Interviewer: The target is a nucleotidyltransferase domain-containing protein from Thermaerobacter: MDEGLRRVFPAAADSEREALGMAVGRVLAEWDELDFALGFGSFFEGLPYRDLDVALHSRDGRPLDEATLAAIGRACERVVRLPVDVVDLVAAPLPLRFWASRGIALLVRNPERLADWKERTWLAYWDMAWMYRQQWRDLVRP

The starting antibody Fv, numbered sequentially along each chain, is: VH: QVQLVQSGAEMKKPGASVKVSCKASGYTFTDSLDHWVRQAPGQGLEWMGWILFEFGRTNYAQKFQDWVTMTRDTSINTAYMELRLRSDDTAVYYCARFTFPSPTELRSDWGQGTLVTVSS VL: DIQMTQSPSFLSASVGDRVTITCRASQGIGNYLAWYQQKPGKAPKLLIYAASVLQRGVPSRFGGSGSGTEFTLTISSLQPEDFATYYCQQMSLDSGTFGPGTKVEIK

The predicted pose of the binder on its target:
């Protein structure tokens, strides 16, 4: 119900996407438990959008708790003044991890760890992609 | 639109090597899985292997494991297949690029093919 | 390696006929099967992936079914432009074996 009534913003200019991506990255850098973060979805793709999609991966490879996710999301929203949807990549299903992996880097503490994670994610997705088609419909907004 | 353009036909002797290039034009793909497939005259299709373009990871069909090398140059969006030739390697060699341009859509693009003729 | 077979190797049919091509794998491959059409002198064209998913732009008269070891490609009403050779392929990260092909001629 509420999703059908959410505001849709026109596509952001290249300069706005870059500026907000950098601003989000600076916020995320304050959280020591994060290893890397990716911006994905309509905003970062330059399409009309409802929110900024931000994917997080913990340094220790363990899921982030809900309170931490919520705090990070609100910290990002406070700076960008737009809705921010935060996703934990450790807990996310493979189709969502694959989509996020094609996003832009917002925070990278170790480029080699990000590259290794991307490679494993892409290979896993190519191996299982046919099975996930219906799940993609359920994860992608209308 | 994506277009894959392969290098021109080659005539080689047994024992030589050939390096076939496959250059993509249009918008840049970094997430592609690029396959190489050959077809001897009058015969069916034969899979040779793939390369995960961004990372350079390869997997070769067992028949080609000691004979083929697949590489790429991401700066010019080009994949390469190098084969140490034997007398029975005359074929058209195709590159085939598989991508997901959207989360729910698989795309397959094929080069025009490169004839490699091996003659004594 | 997985072996793939196709039947028939060759068929001749009239415009409007229903055509069925069978592909068999030597061991179970789930739904990791693709179908290709190839016309003389041209690169193959992907028709179907994941056994049954029709590629964008492929006419709805083409359909795929099956899982495990036996798969079919069906053309519900053959058209003159469907003259071609059809290949199945087991496609996974470990293997990409093609079947031997089925040549379809239009009477």
């Amino acid at each position: 119900m509420d999703e059908g009534l959410r505001r849709v913003f026109p596509a952001a200019a290249d300069s706005e996407r870059e500026a907000l991506g950098m601003a989000v990255g600076r916020v995320l850098a304050e959280w020591d438990e994060l290893d890397f973060a990716l911006g994905f979805g309509s905003f970062f793709e330059g399409l009309p959008y409802r929110d900024l999609d931000v994917a997080l991966h913990s340094r220790d490879g363990r899921p982030l708790d809900e309170a931490t996710l919520a705090a990070i999301g609100r910290a990002c929203e406070r700076v960008v003044r737009l809705p921010v949807d935060v996703v934990d990549l450790v807990a996310a299903p493979l189709p969502l991890r694959f989509w996020a992996s094609r996003g832009i880097a917002l925070l990278v503490r170790n480029p080699e760890r990000l590259a290794d994670w991307k490679e494993r994610t892409w290979l896993a997705y190519w191996d299982m992609a046919w099975m996930y088609r219906q799940q993609w419909r359920d994860l992608v907004r209308p | 639109q994506v277009q894959l353009v392969q290098s021109g036909a080659e005539m080689k002797k047994p024992g030589a090597s050939v390096k076939v290039s496959c250059k993509a034009s249009g918008y840049t793909f970094t997430d592609s899985l690029d396959h190489w497939v050959r077809q001897a005259p009058g015969q069916g299709l034969e899979w040779m292997g793939w390369i995960l373009f961004e990372f350079g990871r390869t997997n070769y069909a067992q028949k080609f494991q000691d004979w083929v090398t697949m590489t790429r140059d991401t700066s010019i969006n080009t994949a390469y297949m190098e084969l140490r030739l034997r007398s029975d390697d005359t074929a058209v060699y195709y590159c085939a690029r598989f991508t997901f341009p959207s989360p729910t859509e698989l795309r397959s693009d094929w080069g025009q093919g490169t004839l490699v003729t091996v003659s004594s | 390696d997985i072996q793939m077979t196709q039947s028939p190797s060759f068929l001749s049919a009239s415009v409007g006929d229903r055509v069925t091509i069978t592909c068999r794998a030597s061991q179970g491959i789930g739904n990791y099967l693709a179908w290709y059409q190839q016309k003389p002198g041209k690169a193959p064209k992907l028709l179907i992936y994941a056994a049954s998913v029709l590629q964008r732009g492929v006419p709805s008269r083409f359909g795929g079914s099956g899982s495990g070891t036996e798969f079919t490609l069906t053309i519900s009403s053959l058209q003159p432009e469907d003259f071609a050779t059809y290949y199945c392929q087991q496609m996974s990260l470990d293997s990409g074996t093609f079947g031997p092909g089925t040549k379809v001629e239009i009477k």

Designer: All structures and binding effects here are computed predictions, not laboratory measurements.

Interviewer: The first trial changes heavy-chain Leu52 to Met and Phe55 to Val. Leucine touches target Leu123, and phenylalanine lies against target Ala115, Lys118, Glu119 and Trp122. Would binding suffer?

Designer: Yes, predicted binding suffers badly, and no reliable pose emerges. Valine may be too small to cover that stretch of helix, though the mutations aren't separated.

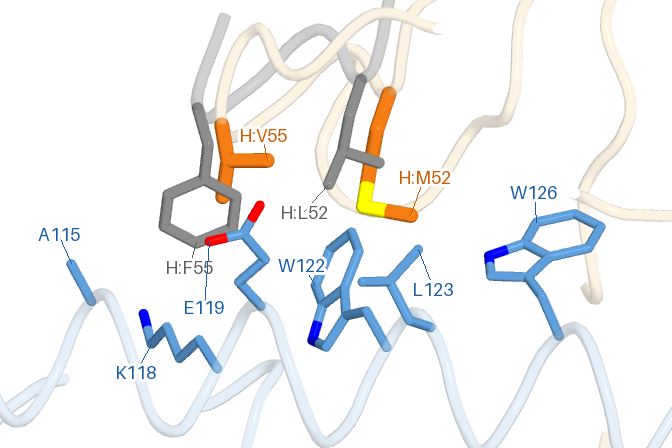
Heavy-chain Leu52 to Met and Phe55 to Val near target Glu119, Trp122 and Leu123, with old side chains gray, new ones orange and target residues blue. In every panel, a dashed line is a polar contact in that particular model; a bond that most other predictions lack is treated as absent in the text.

Interviewer: Heavy-chain Thr99 grazes target Trp126, and light-chain Leu93 contacts target Leu123 and Asp127. Does Thr99 to Ser with Leu93 to Ala outperform the working design?

Designer: No, it underperforms in the prediction. Serine keeps the faint contact, but alanine no longer reaches Leu123, which probably costs hydrophobic packing.

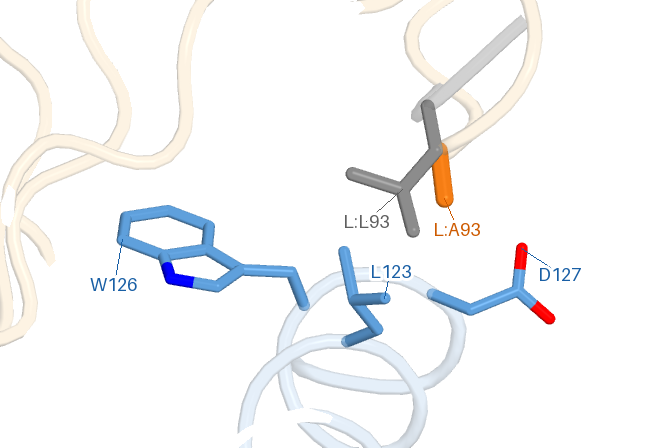
Light-chain Leu93 to Ala beside target Leu123, Trp126 and Asp127.

Interviewer: What's the verdict on heavy-chain Leu33 to Ile and Arg57 to Glu? Leucine rests on target Trp126, while arginine touches target Leu123 and forms a salt bridge with Glu119.

Designer: Very unfavourable, with much weaker predicted binding and no dependable pose. Glutamate facing Glu119 would plausibly turn attraction into repulsion, though isoleucine may contribute.

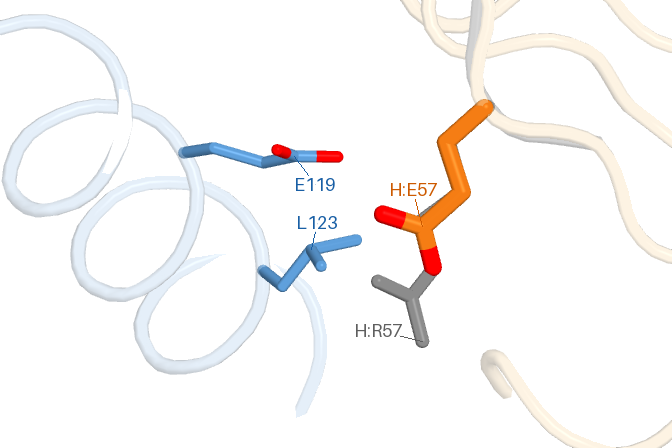
Heavy-chain Arg57 to Glu beside target Glu119 and Leu123.

Interviewer: Heavy-chain Leu52 to Met, beside target Leu123, now comes with light-chain Tyr32 to Ser. That tyrosine hydrogen-bonds to the target's Asp127 backbone. Up, down, or flat?

Designer: Predicted binding is flat, so the working design stays. Methionine contacts target Trp122 and Leu123, while serine trades the hydrogen bond for contact with target Trp130. Methionine seems tolerable, which casts suspicion on Val55 in the first trial.

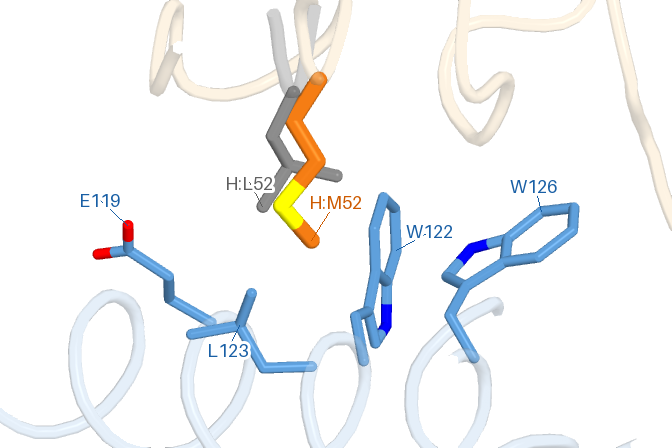
Heavy-chain Leu52 to Met near target Trp122 and Leu123.

Interviewer: Heavy-chain Pro103 touches target Trp99, Trp136 and Val140, and its backbone hydrogen-bonds to target Tyr125. Light-chain Tyr49 meets target Trp130. With Pro103 to Ile and Tyr49 to Leu, would binding suffer?

Designer: No, it's expected to hold steady, and neither mutation is kept. Isoleucine retains the hydrogen bond and swaps Trp136 for packing against target Phe98 and Tyr125. Leucine still meets Trp130. These hydrophobic exchanges apparently balance out.

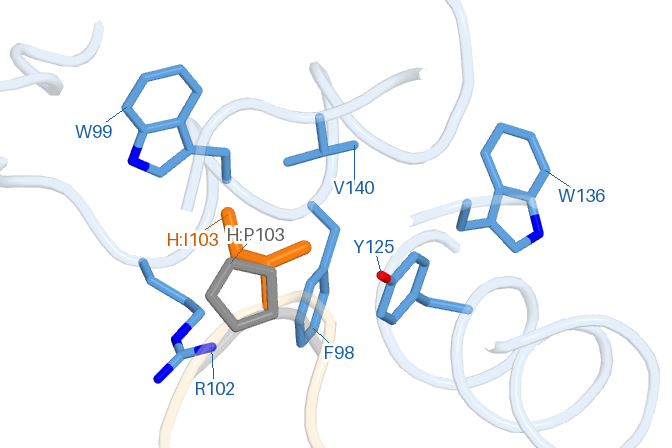
Heavy-chain Pro103 to Ile among target Phe98, Trp99, Tyr125, Trp136 and Val140.

Interviewer: Heavy-chain Leu106 contacts target Trp126 and Trp130, and light-chain Met91 also touches Trp130. Does Leu106 to Ile with Met91 to Ile outperform the working design?

Designer: Yes, it's predicted to outperform, and both carry forward. Both isoleucines sit against Trp130, Ile106 reaches target Ala129, and light-chain Asn31 gains a hydrogen bond to Trp130's backbone. Compact, branched side chains may fit better around that ring.

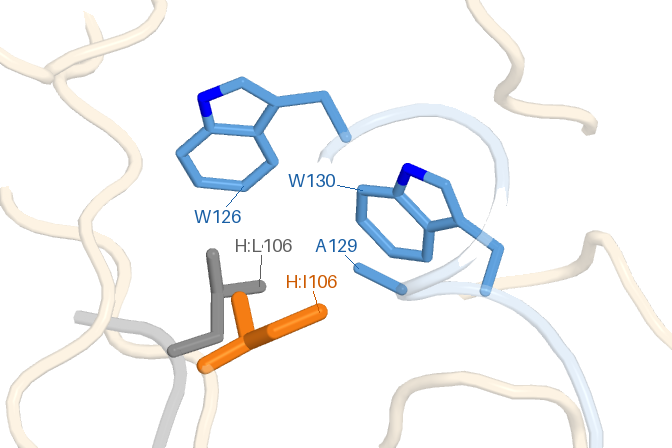
Heavy-chain Leu106 to Ile beside target Trp126, Ala129 and Trp130.

Interviewer: What's the verdict on heavy-chain Glu54 to Asn and light-chain Val53 to Thr? Glutamate leans on target Trp122, and valine has no consistent contact.

Designer: Unfavourable, with weaker modelled binding. Asparagine still meets Trp122 and threonine brushes target Arg133, so the contacts don't explain the drop.

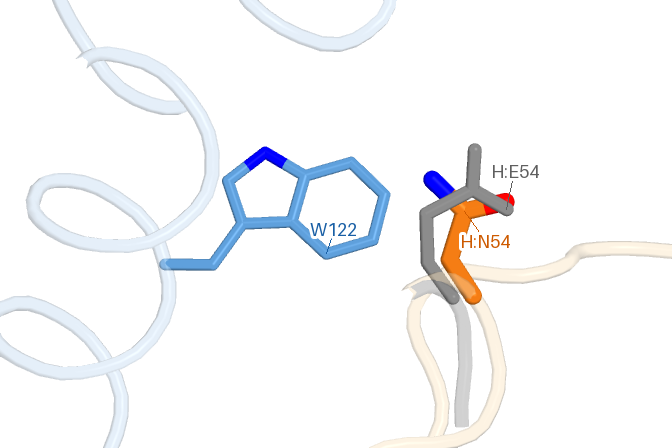
Heavy-chain Glu54 to Asn beside target Trp122.

Interviewer: Now heavy-chain Glu54 to Gly, next to target Trp122, comes with heavy-chain Phe100 to Ile. That phenylalanine contacts target Phe98, Tyr125, Trp126 and Ala129, and its backbone hydrogen-bonds to target Arg102. Up, down, or flat?

Designer: Up, by prediction, and both join the working design. Isoleucine keeps the hydrogen bond and exchanges Ala129 for target Trp99. Glycine hardly touches Trp122, and contacts with target Arg137 and Val140 disappear. Isoleucine may suit the aromatic cluster, or glycine may relax its loop.

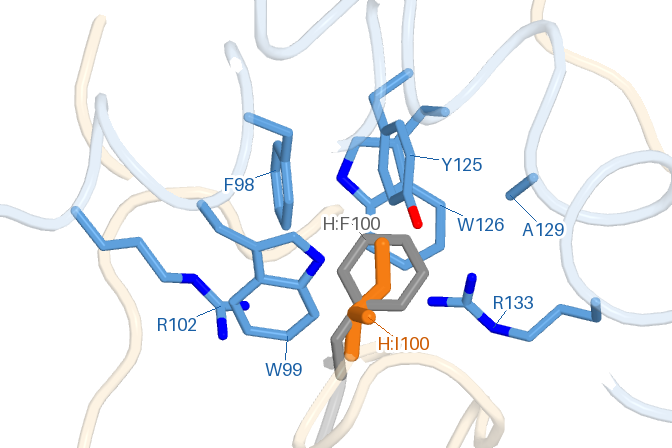
Heavy-chain Phe100 to Ile among target Phe98, Trp99, Arg102, Tyr125 and Trp126.

Interviewer: Heavy-chain Asp31 forms a salt bridge with target Arg102 and contacts target Phe98, Trp122 and Trp126. Heavy-chain Leu52 rests on target Trp122 and Leu123. With Asp31 to Met and Leu52 to Lys, would binding suffer?

Designer: Yes, severely, in the prediction, with no trustworthy pose. Methionine cannot form the salt bridge, and lysine brings charge to a hydrophobic patch. Either could be responsible.

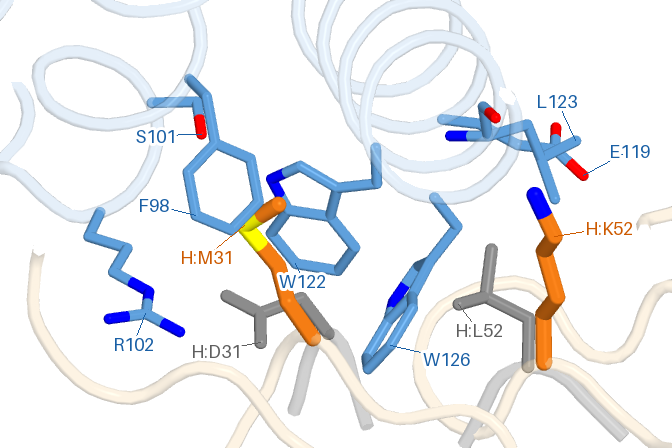
Heavy-chain Asp31 to Met and Leu52 to Lys, overlaid on the earlier design's pose near target Arg102, Trp122 and Leu123.

Interviewer: Heavy-chain Phe98 lies against target Trp126, while light-chain Val53 lacks a steady partner. Does Phe98 to Val with Val53 to Ile outperform the working design?

Designer: No, it's predicted to underperform heavily, and its placement is uncertain. Losing the aromatic contact with Trp126 seems the likelier cause.

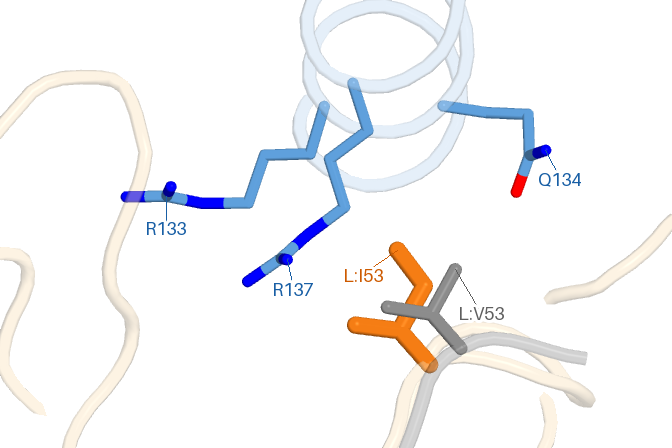
Light-chain Val53 to Ile near target Arg133, Gln134 and Arg137.

Interviewer: What's the verdict on heavy-chain Ile106 to Phe and light-chain Tyr49 to Trp? Both current residues contact target Trp130 and Arg133, and isoleucine now also touches target Trp126 and Ala129.

Designer: Strongly unfavourable for predicted binding. Both new rings retain only Trp130, and heavy-chain Asp31 loses its backbone hydrogen bond to Trp126. The added bulk probably shifts the antibody.

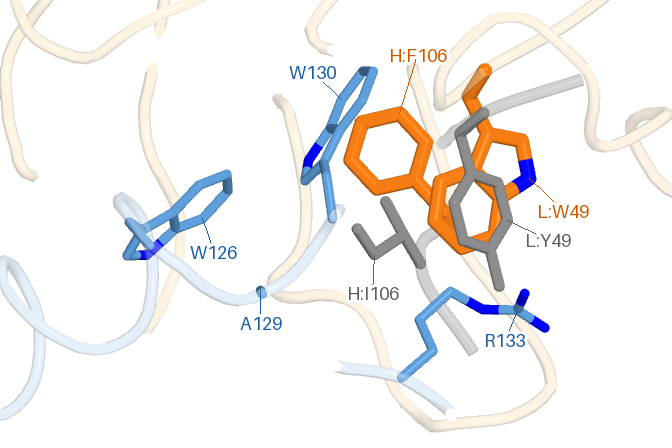
Heavy-chain Ile106 to Phe and light-chain Tyr49 to Trp around target Trp126, Ala129, Trp130 and Arg133.

Interviewer: Heavy-chain Phe29 presses against target Arg102, and heavy-chain Gly54 skims target Trp122. Up, down, or flat after Phe29 to Tyr and Gly54 to Ala?

Designer: Sharply down, as computed. Alanine settles against Trp122, tyrosine only grazes Arg102, and heavy-chain Asp31 loses its hydrogen bond to target Trp126 and contact with target Phe98. One mutation or both may displace the loops.

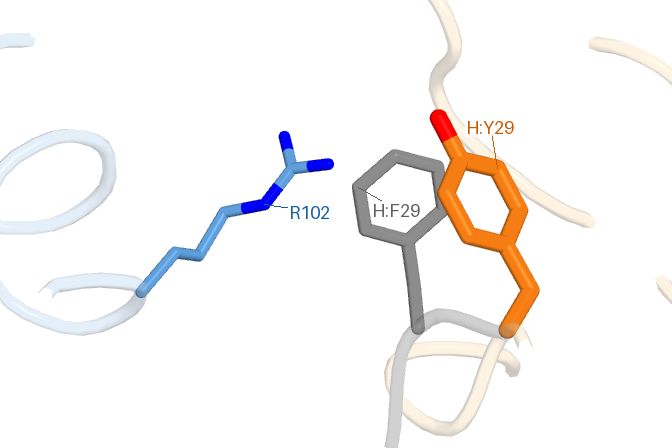
Heavy-chain Phe29 to Tyr beside target Arg102.

Interviewer: Heavy-chain Arg57 pairs with target Glu119 and touches Leu123, while light-chain Tyr32 bonds to the target's Asp127 backbone. With Arg57 to Tyr and Tyr32 to Gln, would binding suffer?

Designer: Yes, a large loss is predicted. Tyrosine keeps Leu123 but not the salt bridge, and glutamine scarcely reaches Asp127. An earlier variant tolerates losing Tyr32's hydrogen bond, so I suspect the missing charge.

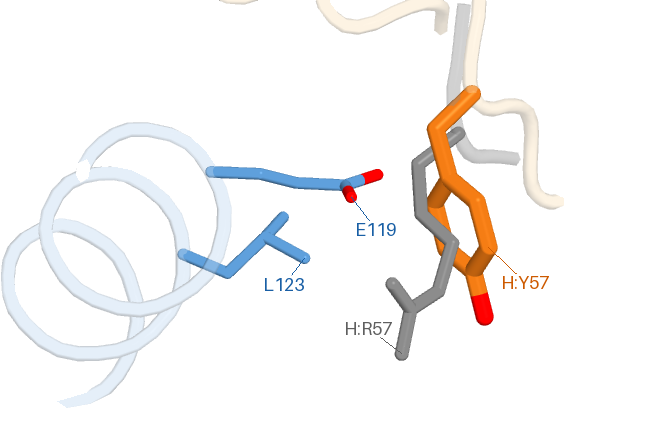
Heavy-chain Arg57 to Tyr beside target Glu119 and Leu123.

Interviewer: Heavy-chain Phe29 to Tyr, at target Arg102, returns with heavy-chain Pro101 to Val. That proline brushes target Trp99. Does this outperform the working design?

Designer: Yes, it outperforms in the model, and both are kept. Tyrosine lies against Arg102, and valine just brushes Trp99. Heavy-chain Pro103 and Thr104 regain target Val140 and Arg137, respectively, perhaps because removing proline lets the loop settle. Tyr29 is thus compatible with a gain, suggesting Ala54 drives the earlier loss.

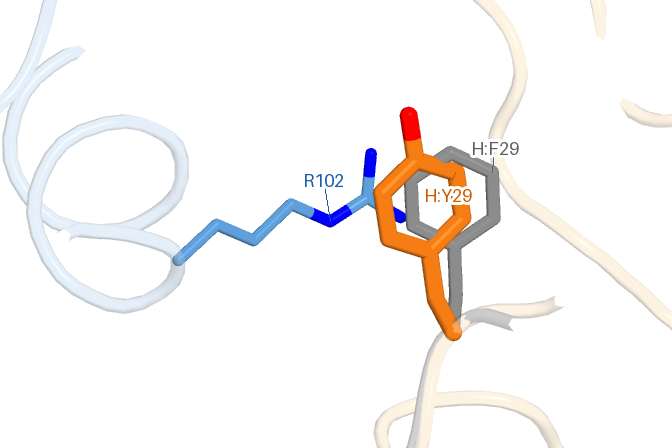
Heavy-chain Phe29 to Tyr next to target Arg102.

Interviewer: What's the verdict on heavy-chain Leu52 to Lys and Ile100 to Pro? Leucine contacts target Trp122 and Leu123. Isoleucine touches target Phe98, Tyr125 and Trp126, and bonds through its backbone to target Arg102.

Designer: Very unfavourable, with far weaker expected binding and no convincing pose. Lysine again brings charge to a hydrophobic patch, and proline may distort the backbone facing Arg102.

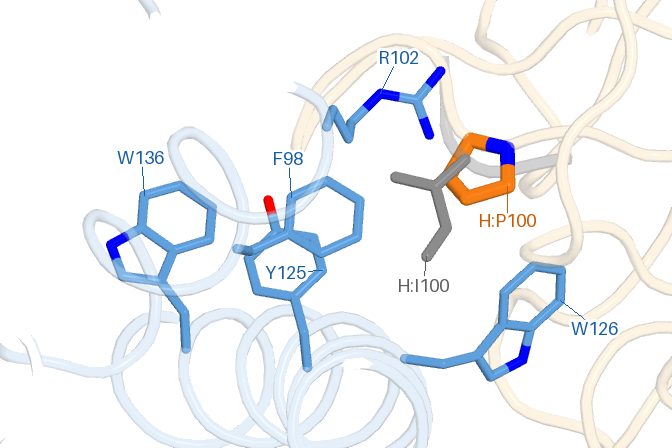
Heavy-chain Ile100 to Pro near target Phe98, Arg102, Tyr125 and Trp126.

Interviewer: Heavy-chain Asp31 pairs with target Arg102, and heavy-chain Pro103 contacts target Trp99, Trp136, Arg137 and Val140. Up, down, or flat after Asp31 to Ala and Pro103 to Trp?

Designer: Far down, by prediction. Tryptophan gains a backbone hydrogen bond to target Tyr125 but loses Trp136. Arg102 loses both the salt bridge and its hydrogen bond to heavy-chain Ile100, plausibly the greater cost.

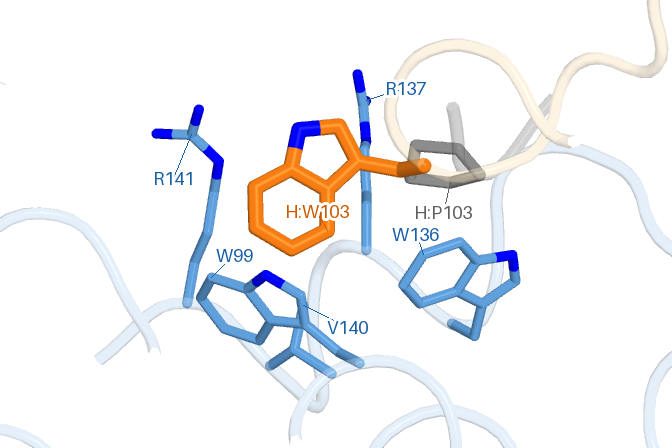
Heavy-chain Pro103 to Trp among target Trp99, Trp136, Arg137 and Val140.

Interviewer: Which design is best overall?

Designer: The one with heavy-chain Tyr29, Gly54, Ile100, Val101 and Ile106, plus light-chain Ile91. It has a confidently modelled interface and far better predicted binding than the start: VH: QVQLVQSGAEMKKPGASVKVSCKASGYTYTDSLDHWVRQAPGQGLEWMGWILFGFGRTNYAQKFQDWVTMTRDTSINTAYMELRLRSDDTAVYYCARFTIVSPTEIRSDWGQGTLVTVSS VL: DIQMTQSPSFLSASVGDRVTITCRASQGIGNYLAWYQQKPGKAPKLLIYAASVLQRGVPSRFGGSGSGTEFTLTISSLQPEDFATYYCQQISLDSGTFGPGTKVEIK

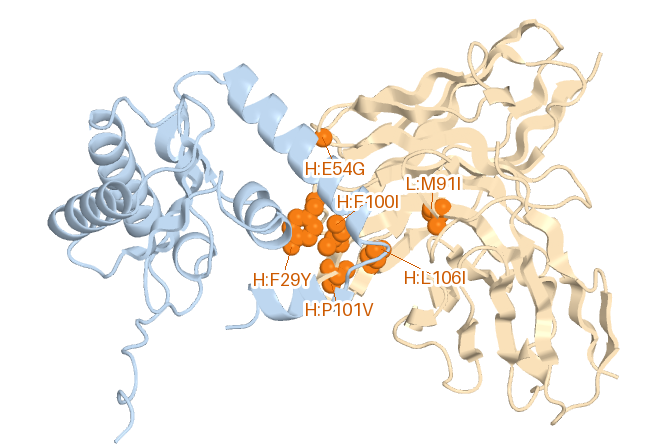
The final complex, with the target pale blue, the binder pale orange and changed side chains as orange spheres.

Interviewer: What does this target want from a binder?

Designer: The predictions favour hydrophobic coverage of its aromatic helical face, anchored by two salt bridges: heavy-chain Asp31 to target Arg102, and heavy-chain Arg57 to target Glu119. They favour aromatic rings at heavy-chain 55 and 98, against target Trp122 and Trp126, respectively, and leucine or methionine at heavy-chain 52 and leucine at light-chain 93, against target Leu123. Isoleucine suits heavy-chain 100 in the aromatic cluster, and heavy-chain 106 and light-chain 91 around target Trp130. Glycine at heavy-chain 54 and valine at 101 may help the loops fit.

Since mutations come in pairs, individual preferences remain inferences. Still, the predictions argue against breaking either salt bridge, putting lysine at heavy-chain 52 or proline at 100, shrinking the key aromatics, or crowding target Trp130 with larger rings.